# Mutating a nanobody against a Clostridium DUF2922 protein

The site on this DUF2922 domain-containing protein from Clostridium posed a mixed chemical problem. A binder had to cover aliphatic and aromatic side chains spread over a helix, a strand and a loop, while accommodating the charges and backbone polar groups around them. All structures and binding effects described here were computed rather than measured.

Target sequence: MEYSLSLVFLNTIGSKSALTITDVKQSISADEVKALMNLIIEKDFFLTSKGSFVKPYSAQLVQREVTKFEVK

Starting nanobody: QVQLQESGGGLVQAGGSLRLSCAASGNIDSSMDIGWYRQAPGKEREFVAAIIDGVIKLYADSVKGRFTISRDNAKNTVYLQMNSLKPEDTAVYYCASEGRKYWGQGTQVTVSS

Co-folded model of the target and the binder:
Amino acid sequence: MEYSLSLVFLNTIGSKSALTITDVKQSISADEVKALMNLIIEKDFFLTSKGSFVKPYSAQLVQREVTKFEVK
Amino acid sequence: QVQLQESGGGLVQAGGSLRLSCAASGNIDSSMDIGWYRQAPGKEREFVAAIIDGVIKLYADSVKGRFTISRDNAKNTVYLQMNSLKPEDTAVYYCASEGRKYWGQGTQVTVSS
Repeated sequence: MEYSLSLVFLNTIGSKSALTITDVKQSISADEVKALMNLIIEKDFFLTSKGSFVKPYSAQLVQREVTKFEVK
Repeated sequence: QVQLQESGGGLVQAGGSLRLSCAASGNIDSSMDIGWYRQAPGKEREFVAAIIDGVIKLYADSVKGRFTISRDNAKNTVYLQMNSLKPEDTAVYYCASEGRKYWGQGTQVTVSS
């Protein structure tokens, strides 16, 4: 089982930008997610055509499970 | 006082793979933030992936599940493994560190259909 965070931020011009964090624990808390999103904003590491991230918009914990079928 | 050198770019068919390297030298440590950016012709430079605080791996949604960032501390090198490449991944790929203060010169990736 793989767990990831799908994070959406607002930019300085009011548009949305999405990031994915991989290899997160299933039990990650809302407080931990908020702290992580604020860390990402504070780092200001990300270059976008729409300016820097200014605040969180949404966050989802995503589980991926793949079932392969033999179809020849 | 940080120097970054990209390598590993080239021409590849759609669906193929490439591994980019970003070798870091100078005044560096293992917790340094390092990220990958790309710039396609006529477009602005955009974020691709990063390792921050030495351990947190971040990806733009356009590359998640296809690209994997990793670090080899012994070589002070960050890698970008690019799988399932698409023509829209065609760009010059740059690595950058310390809040985009230091940049490499870039490596060209061209994905043909």

Residues are numbered sequentially along each chain, not by an antibody scheme. Each design was made from and compared with the reference, meaning the best design so far, initially the starting nanobody.

## K57L

K57L, when placed in the reference, shifted predicted binding unfavorably. Lys57 in CDR2 had only grazed target Thr20, Ile21 and Thr22, and the leucine design could not be placed reliably, so the contacts did not explain the loss.

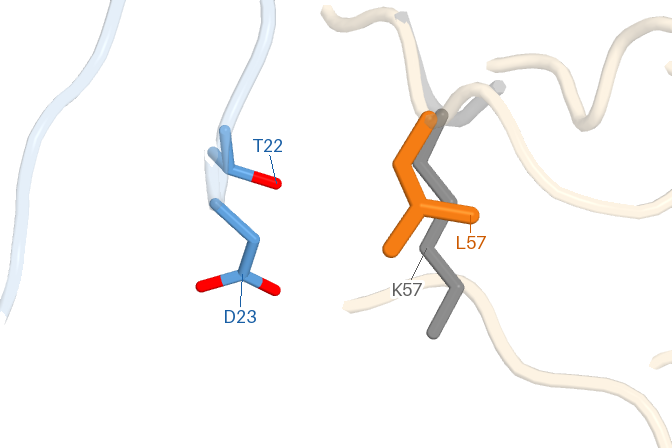
K57L is shown with the old side chain in gray, the new one in orange, and target Thr22 and Asp23 in blue. Here and below, any dashes link polar atoms that lie close in one sampled model; the discussion ignores those that don't recur across predictions.

## G35Y

G35Y yielded a far tighter predicted binder, which became the reference. Gly35 in CDR1 had scarcely reached target Phe45, whereas tyrosine packed against it, plausibly filling an empty space. Binder Phe47 and Leu58 replaced Asp33 and Ala50 against Phe45, Leu58 left target Phe46, and binder Ile52 met target Lys43.

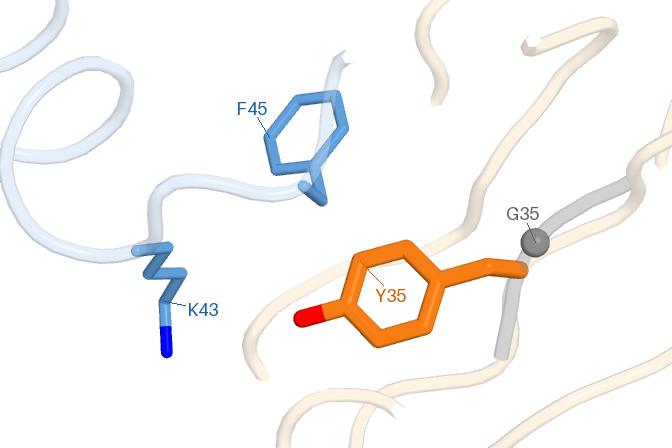
G35Y is shown with target Lys43 and Phe45.

## I52Y

Relative to the reference, I52Y greatly weakened the modelled association. Ile52 in CDR2 had rested against target Lys43, and with tyrosine no dependable complex emerged. The ring may have been too large for the space beside the target helix.

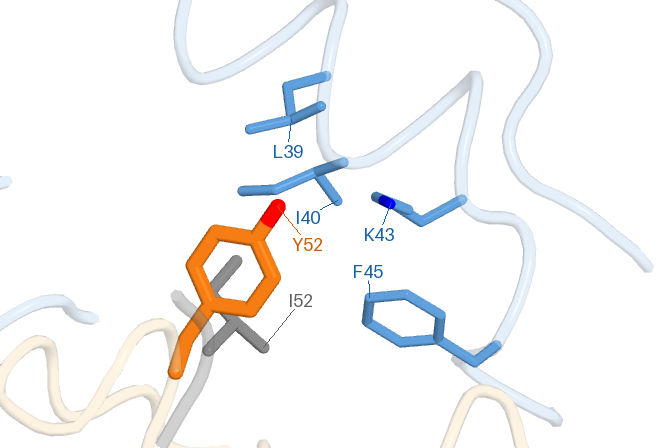
I52Y is shown with target Leu39, Ile40, Lys43 and Phe45.

## K57R

K57R had no appreciable effect on predicted binding, and lysine was kept. In this reference, binder Lys57 made a backbone-to-backbone hydrogen bond with target Thr22 and a salt bridge with target Asp23. Arginine preserved both, suggesting that either cation served.

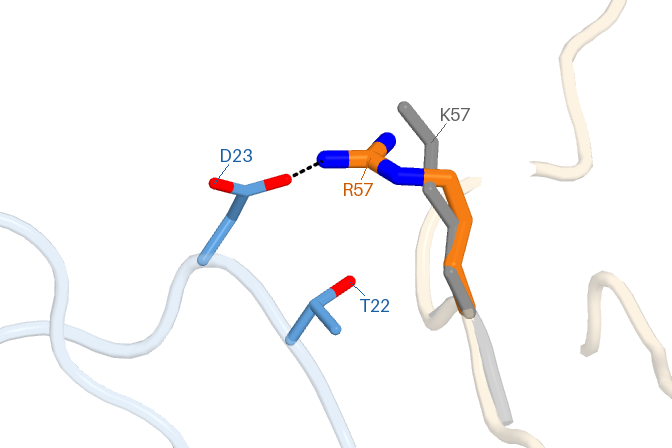
K57R is shown with target Thr22 and Asp23.

## Y35Q

Introducing Y35Q lowered the binder's predicted affinity. Glutamine still touched target Phe45, while binder Asp33 and Ala50 returned to that ring and binder Leu58 traded it for target Leu19. A flexible amide probably covered the phenylalanine less well than an aromatic ring.

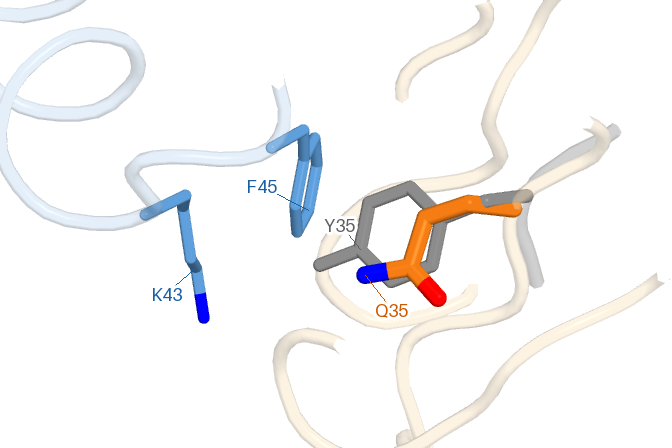
Y35Q is shown with target Lys43 and Phe45.

## L58S

For L58S, computed binding was much lower. Leu58 in CDR2 had packed against target Ile21, Ile40 and Phe45, and the serine design had no trustworthy binding mode. A hydroxyl may have been costly to bury among those nonpolar groups.

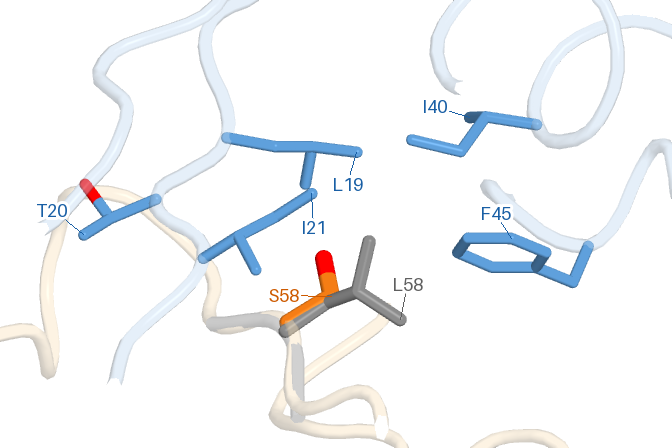
The L58S variant is laid onto the earlier design's pose, near target Ile21, Ile40 and Phe45.

## K57E

Placed in the reference, K57E shifted predicted binding sharply for the worse. Glutamate kept the backbone bond to target Thr22 and added another hydrogen bond to it, but put a negative charge beside target Asp23. Exchanging a salt bridge for repulsion apparently outweighed the added bond.

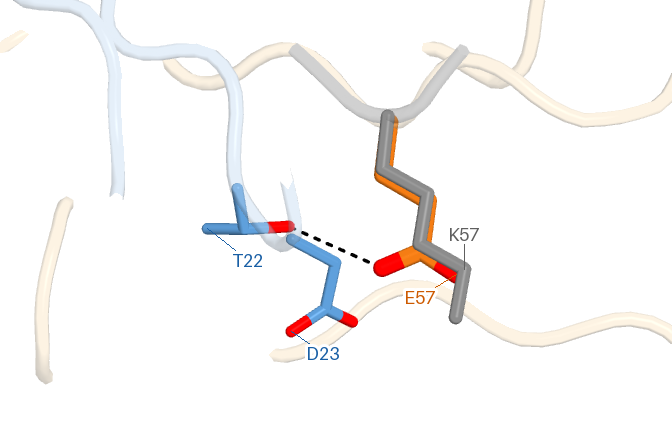
K57E is shown with target Thr22 and Asp23.

## L58A

L58A yielded a far tighter binder in the model and was carried forward with G35Y as the reference. Alanine gave up leucine's packing and only brushed target Thr20 and Ile21, while Arg100 in CDR3 gained a salt bridge with target Asp44. The local contacts did not explain the gain, though trimming the side chain may have let the surfaces settle together.

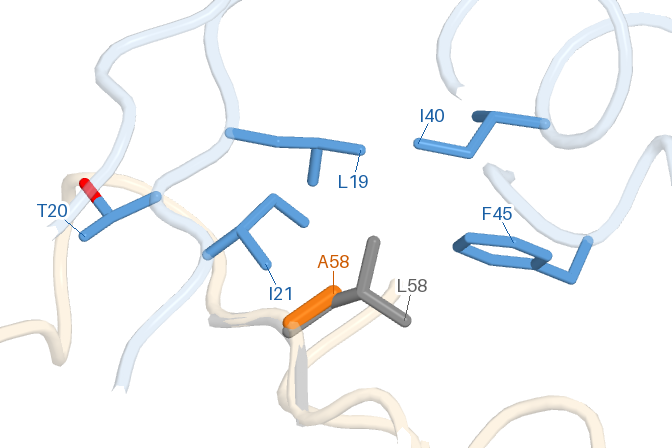
L58A is shown with target Thr20, Ile21, Ile40 and Phe45.

## A50M

Relative to the new reference, A50M weakened the predicted association. Ala50 in CDR2 had touched target Phe45, and methionine reached target Ile40 as well. Other contacts formed along the target loop, but binder Ile52 lost target Phe45 and binder Ile56 lost target Ile21. The extra bulk may have displaced these neighbors.

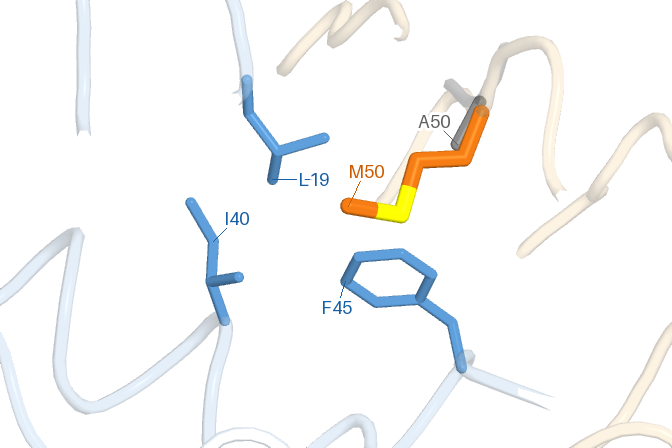
A50M is shown with target Leu19, Ile40 and Phe45.

## D33S

D33S had essentially no effect on computed binding and was not retained. Asp33 in CDR1 had formed a salt bridge with target Lys43, which serine hardly reached. Binder Glu98 came into contact with that lysine, perhaps compensating.

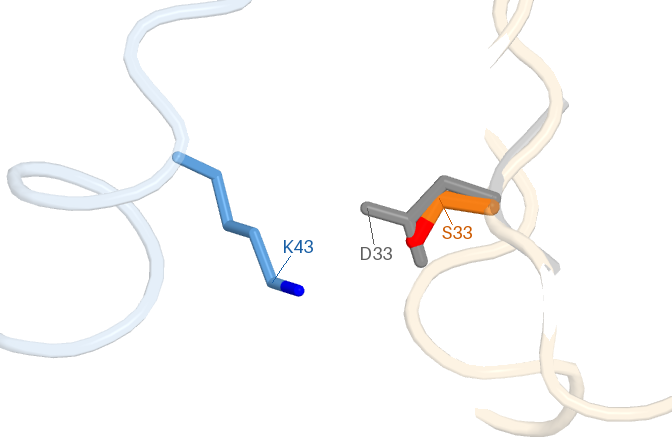
D33S is shown with target Lys43.

## A58P

Introducing A58P greatly lowered the expected affinity. Alanine's light touch on the target strand disappeared, as did the salt bridge from binder Arg100 to target Asp44. Proline restricts the backbone and may have distorted the stretch where binder Lys57 and Tyr59 paired with that strand.

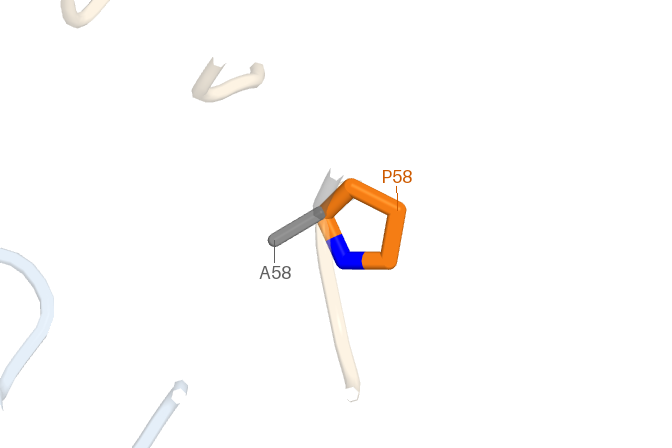
A58P is shown with the old binder laid onto the new pose and no target residue close enough to draw.

## A58F

For A58F, predicted binding was much lower. Alanine had sat lightly beside target Thr20 and Ile21, whereas the phenylalanine design found no convincing placement. Crowding was a likely cause, consistent with alanine's advantage over leucine.

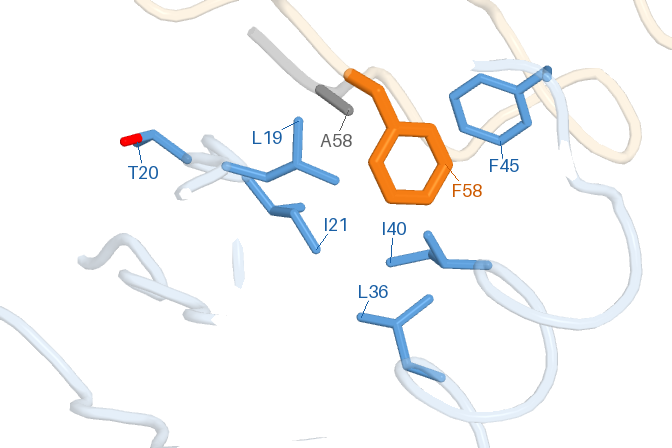
A58F is shown with target Thr20, Ile21, Leu36, Ile40 and Phe45.

## Y35G

Y35G, placed in the reference, shifted modelled binding very unfavorably. Glycine made no lasting target contact, binder Phe47 lost target Phe45, and binder Arg100 lost its salt bridge with target Asp44. The reversion indicated that tyrosine still mattered alongside L58A.

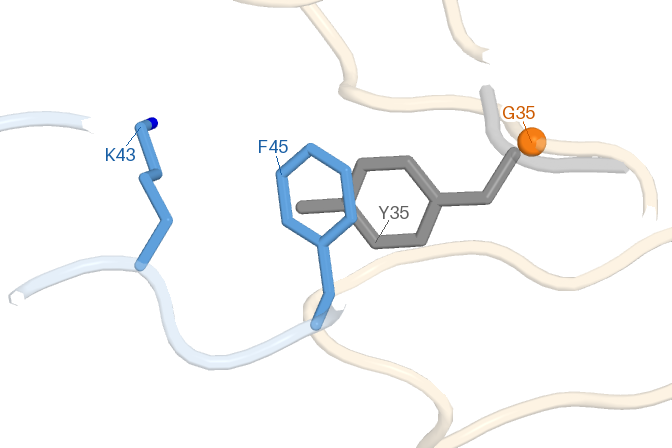
Y35G is shown with target Lys43 and Phe45.

## Y35W

Applied to this binder, Y35W yielded a looser predicted complex. Tryptophan kept the contact with target Phe45 and extended to target Lys43, which no longer packed against binder Asp33. The larger ring seemed to fit less well despite its longer reach.

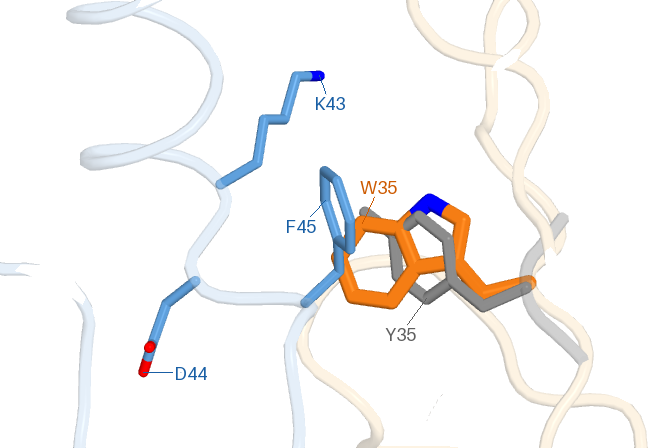
Y35W is shown with target Lys43, Asp44 and Phe45.

## D33F

Relative to the reference, D33F greatly weakened the computed association. It removed the aspartate paired with target Lys43 and left the binding mode uncertain. Because serine had been tolerated, hydrophobic bulk was a likelier cause than the missing charge.

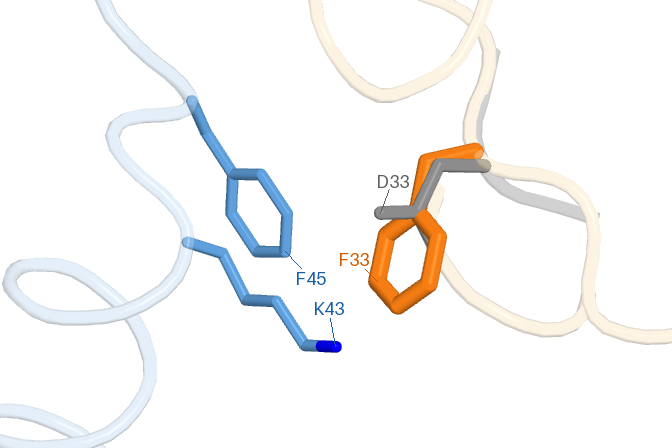
D33F is shown with target Lys43 and Phe45.

## K57W

K57W was predicted to weaken binding. The backbone bond to target Thr22 survived, and binder Asp61 gained a hydrogen bond to target Thr20. Tryptophan, however, merely lay against target Asp23, apparently a poor substitute for lysine's salt bridge.

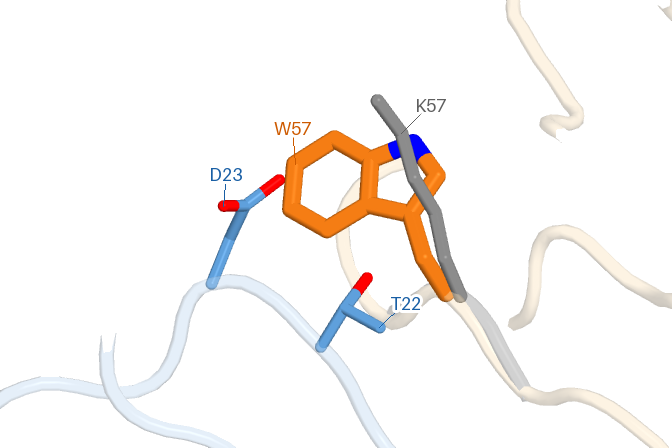
K57W is shown with target Thr22 and Asp23.

## Y35R

Introducing Y35R sharply lowered the predicted affinity. Arginine touched target Phe45 as tyrosine had, and no contacts were lost elsewhere, so contacts alone did not account for the drop. Burying a positive charge near target Phe45 and Lys43 may have been the cost.

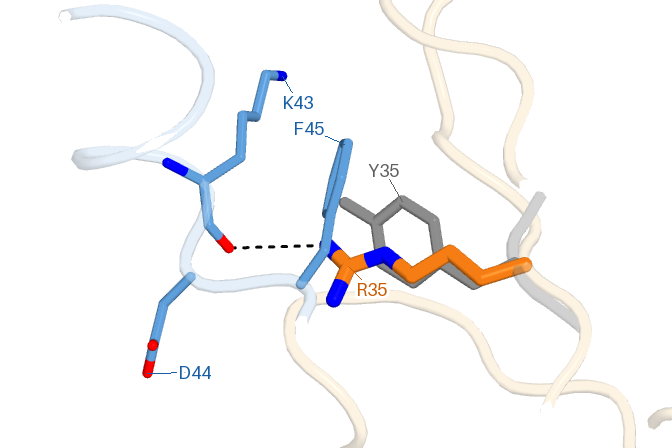
Y35R is shown with target Lys43, Asp44 and Phe45.

## K57Y

For K57Y, modelled binding was lower. Tyrosine retained the backbone bond to target Thr22 but lost the salt bridge with target Asp23, again suggesting a preference for a cation here.

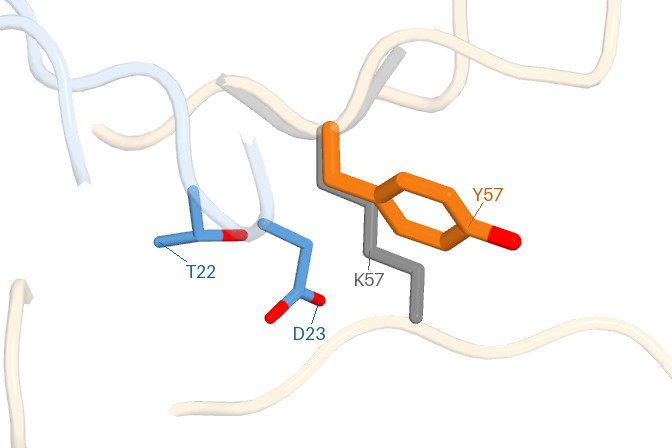
K57Y is shown with target Thr22 and Asp23.

## G35Y/L58A and what the target favored

The best design overall was G35Y/L58A, which had a confidently modelled interface and far better predicted binding than the starting nanobody.

Final sequence: QVQLQESGGGLVQAGGSLRLSCAASGNIDSSMDIYWYRQAPGKEREFVAAIIDGVIKAYADSVKGRFTISRDNAKNTVYLQMNSLKPEDTAVYYCASEGRKYWGQGTQVTVSS

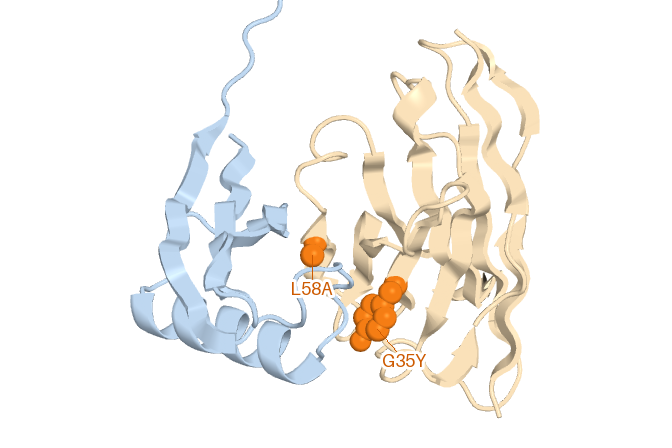
The whole final complex is shown with the target in pale blue, the binder in pale orange and the G35Y/L58A side chains as orange spheres.

The predictions favored a close-fitting shell around target Phe45, formed by binder Tyr35, Tyr37, Phe47, Ala50 and Ile52. At binder position 35, tyrosine beat glutamine and tryptophan, and beat glycine and arginine by a wide margin. Binder position 58 did best with small, nonpolar alanine, even though leucine touched more of the target.

Around this core, the backbones of binder Lys57 and Tyr59 paired with target Thr22 and Thr20, and position 57 favored lysine or arginine opposite target Asp23. Binder Arg100 paired with target Asp44, and binder Asp33 and Asp53 with target Lys43, although serine could replace Asp33.

The predictions argued against added bulk at binder positions 33, 50, 52 and 58, serine or proline at 58, and hydrophobic or especially acidic side chains at 57. They favored side chains matched to the site in size and charge over those that simply reached more of it.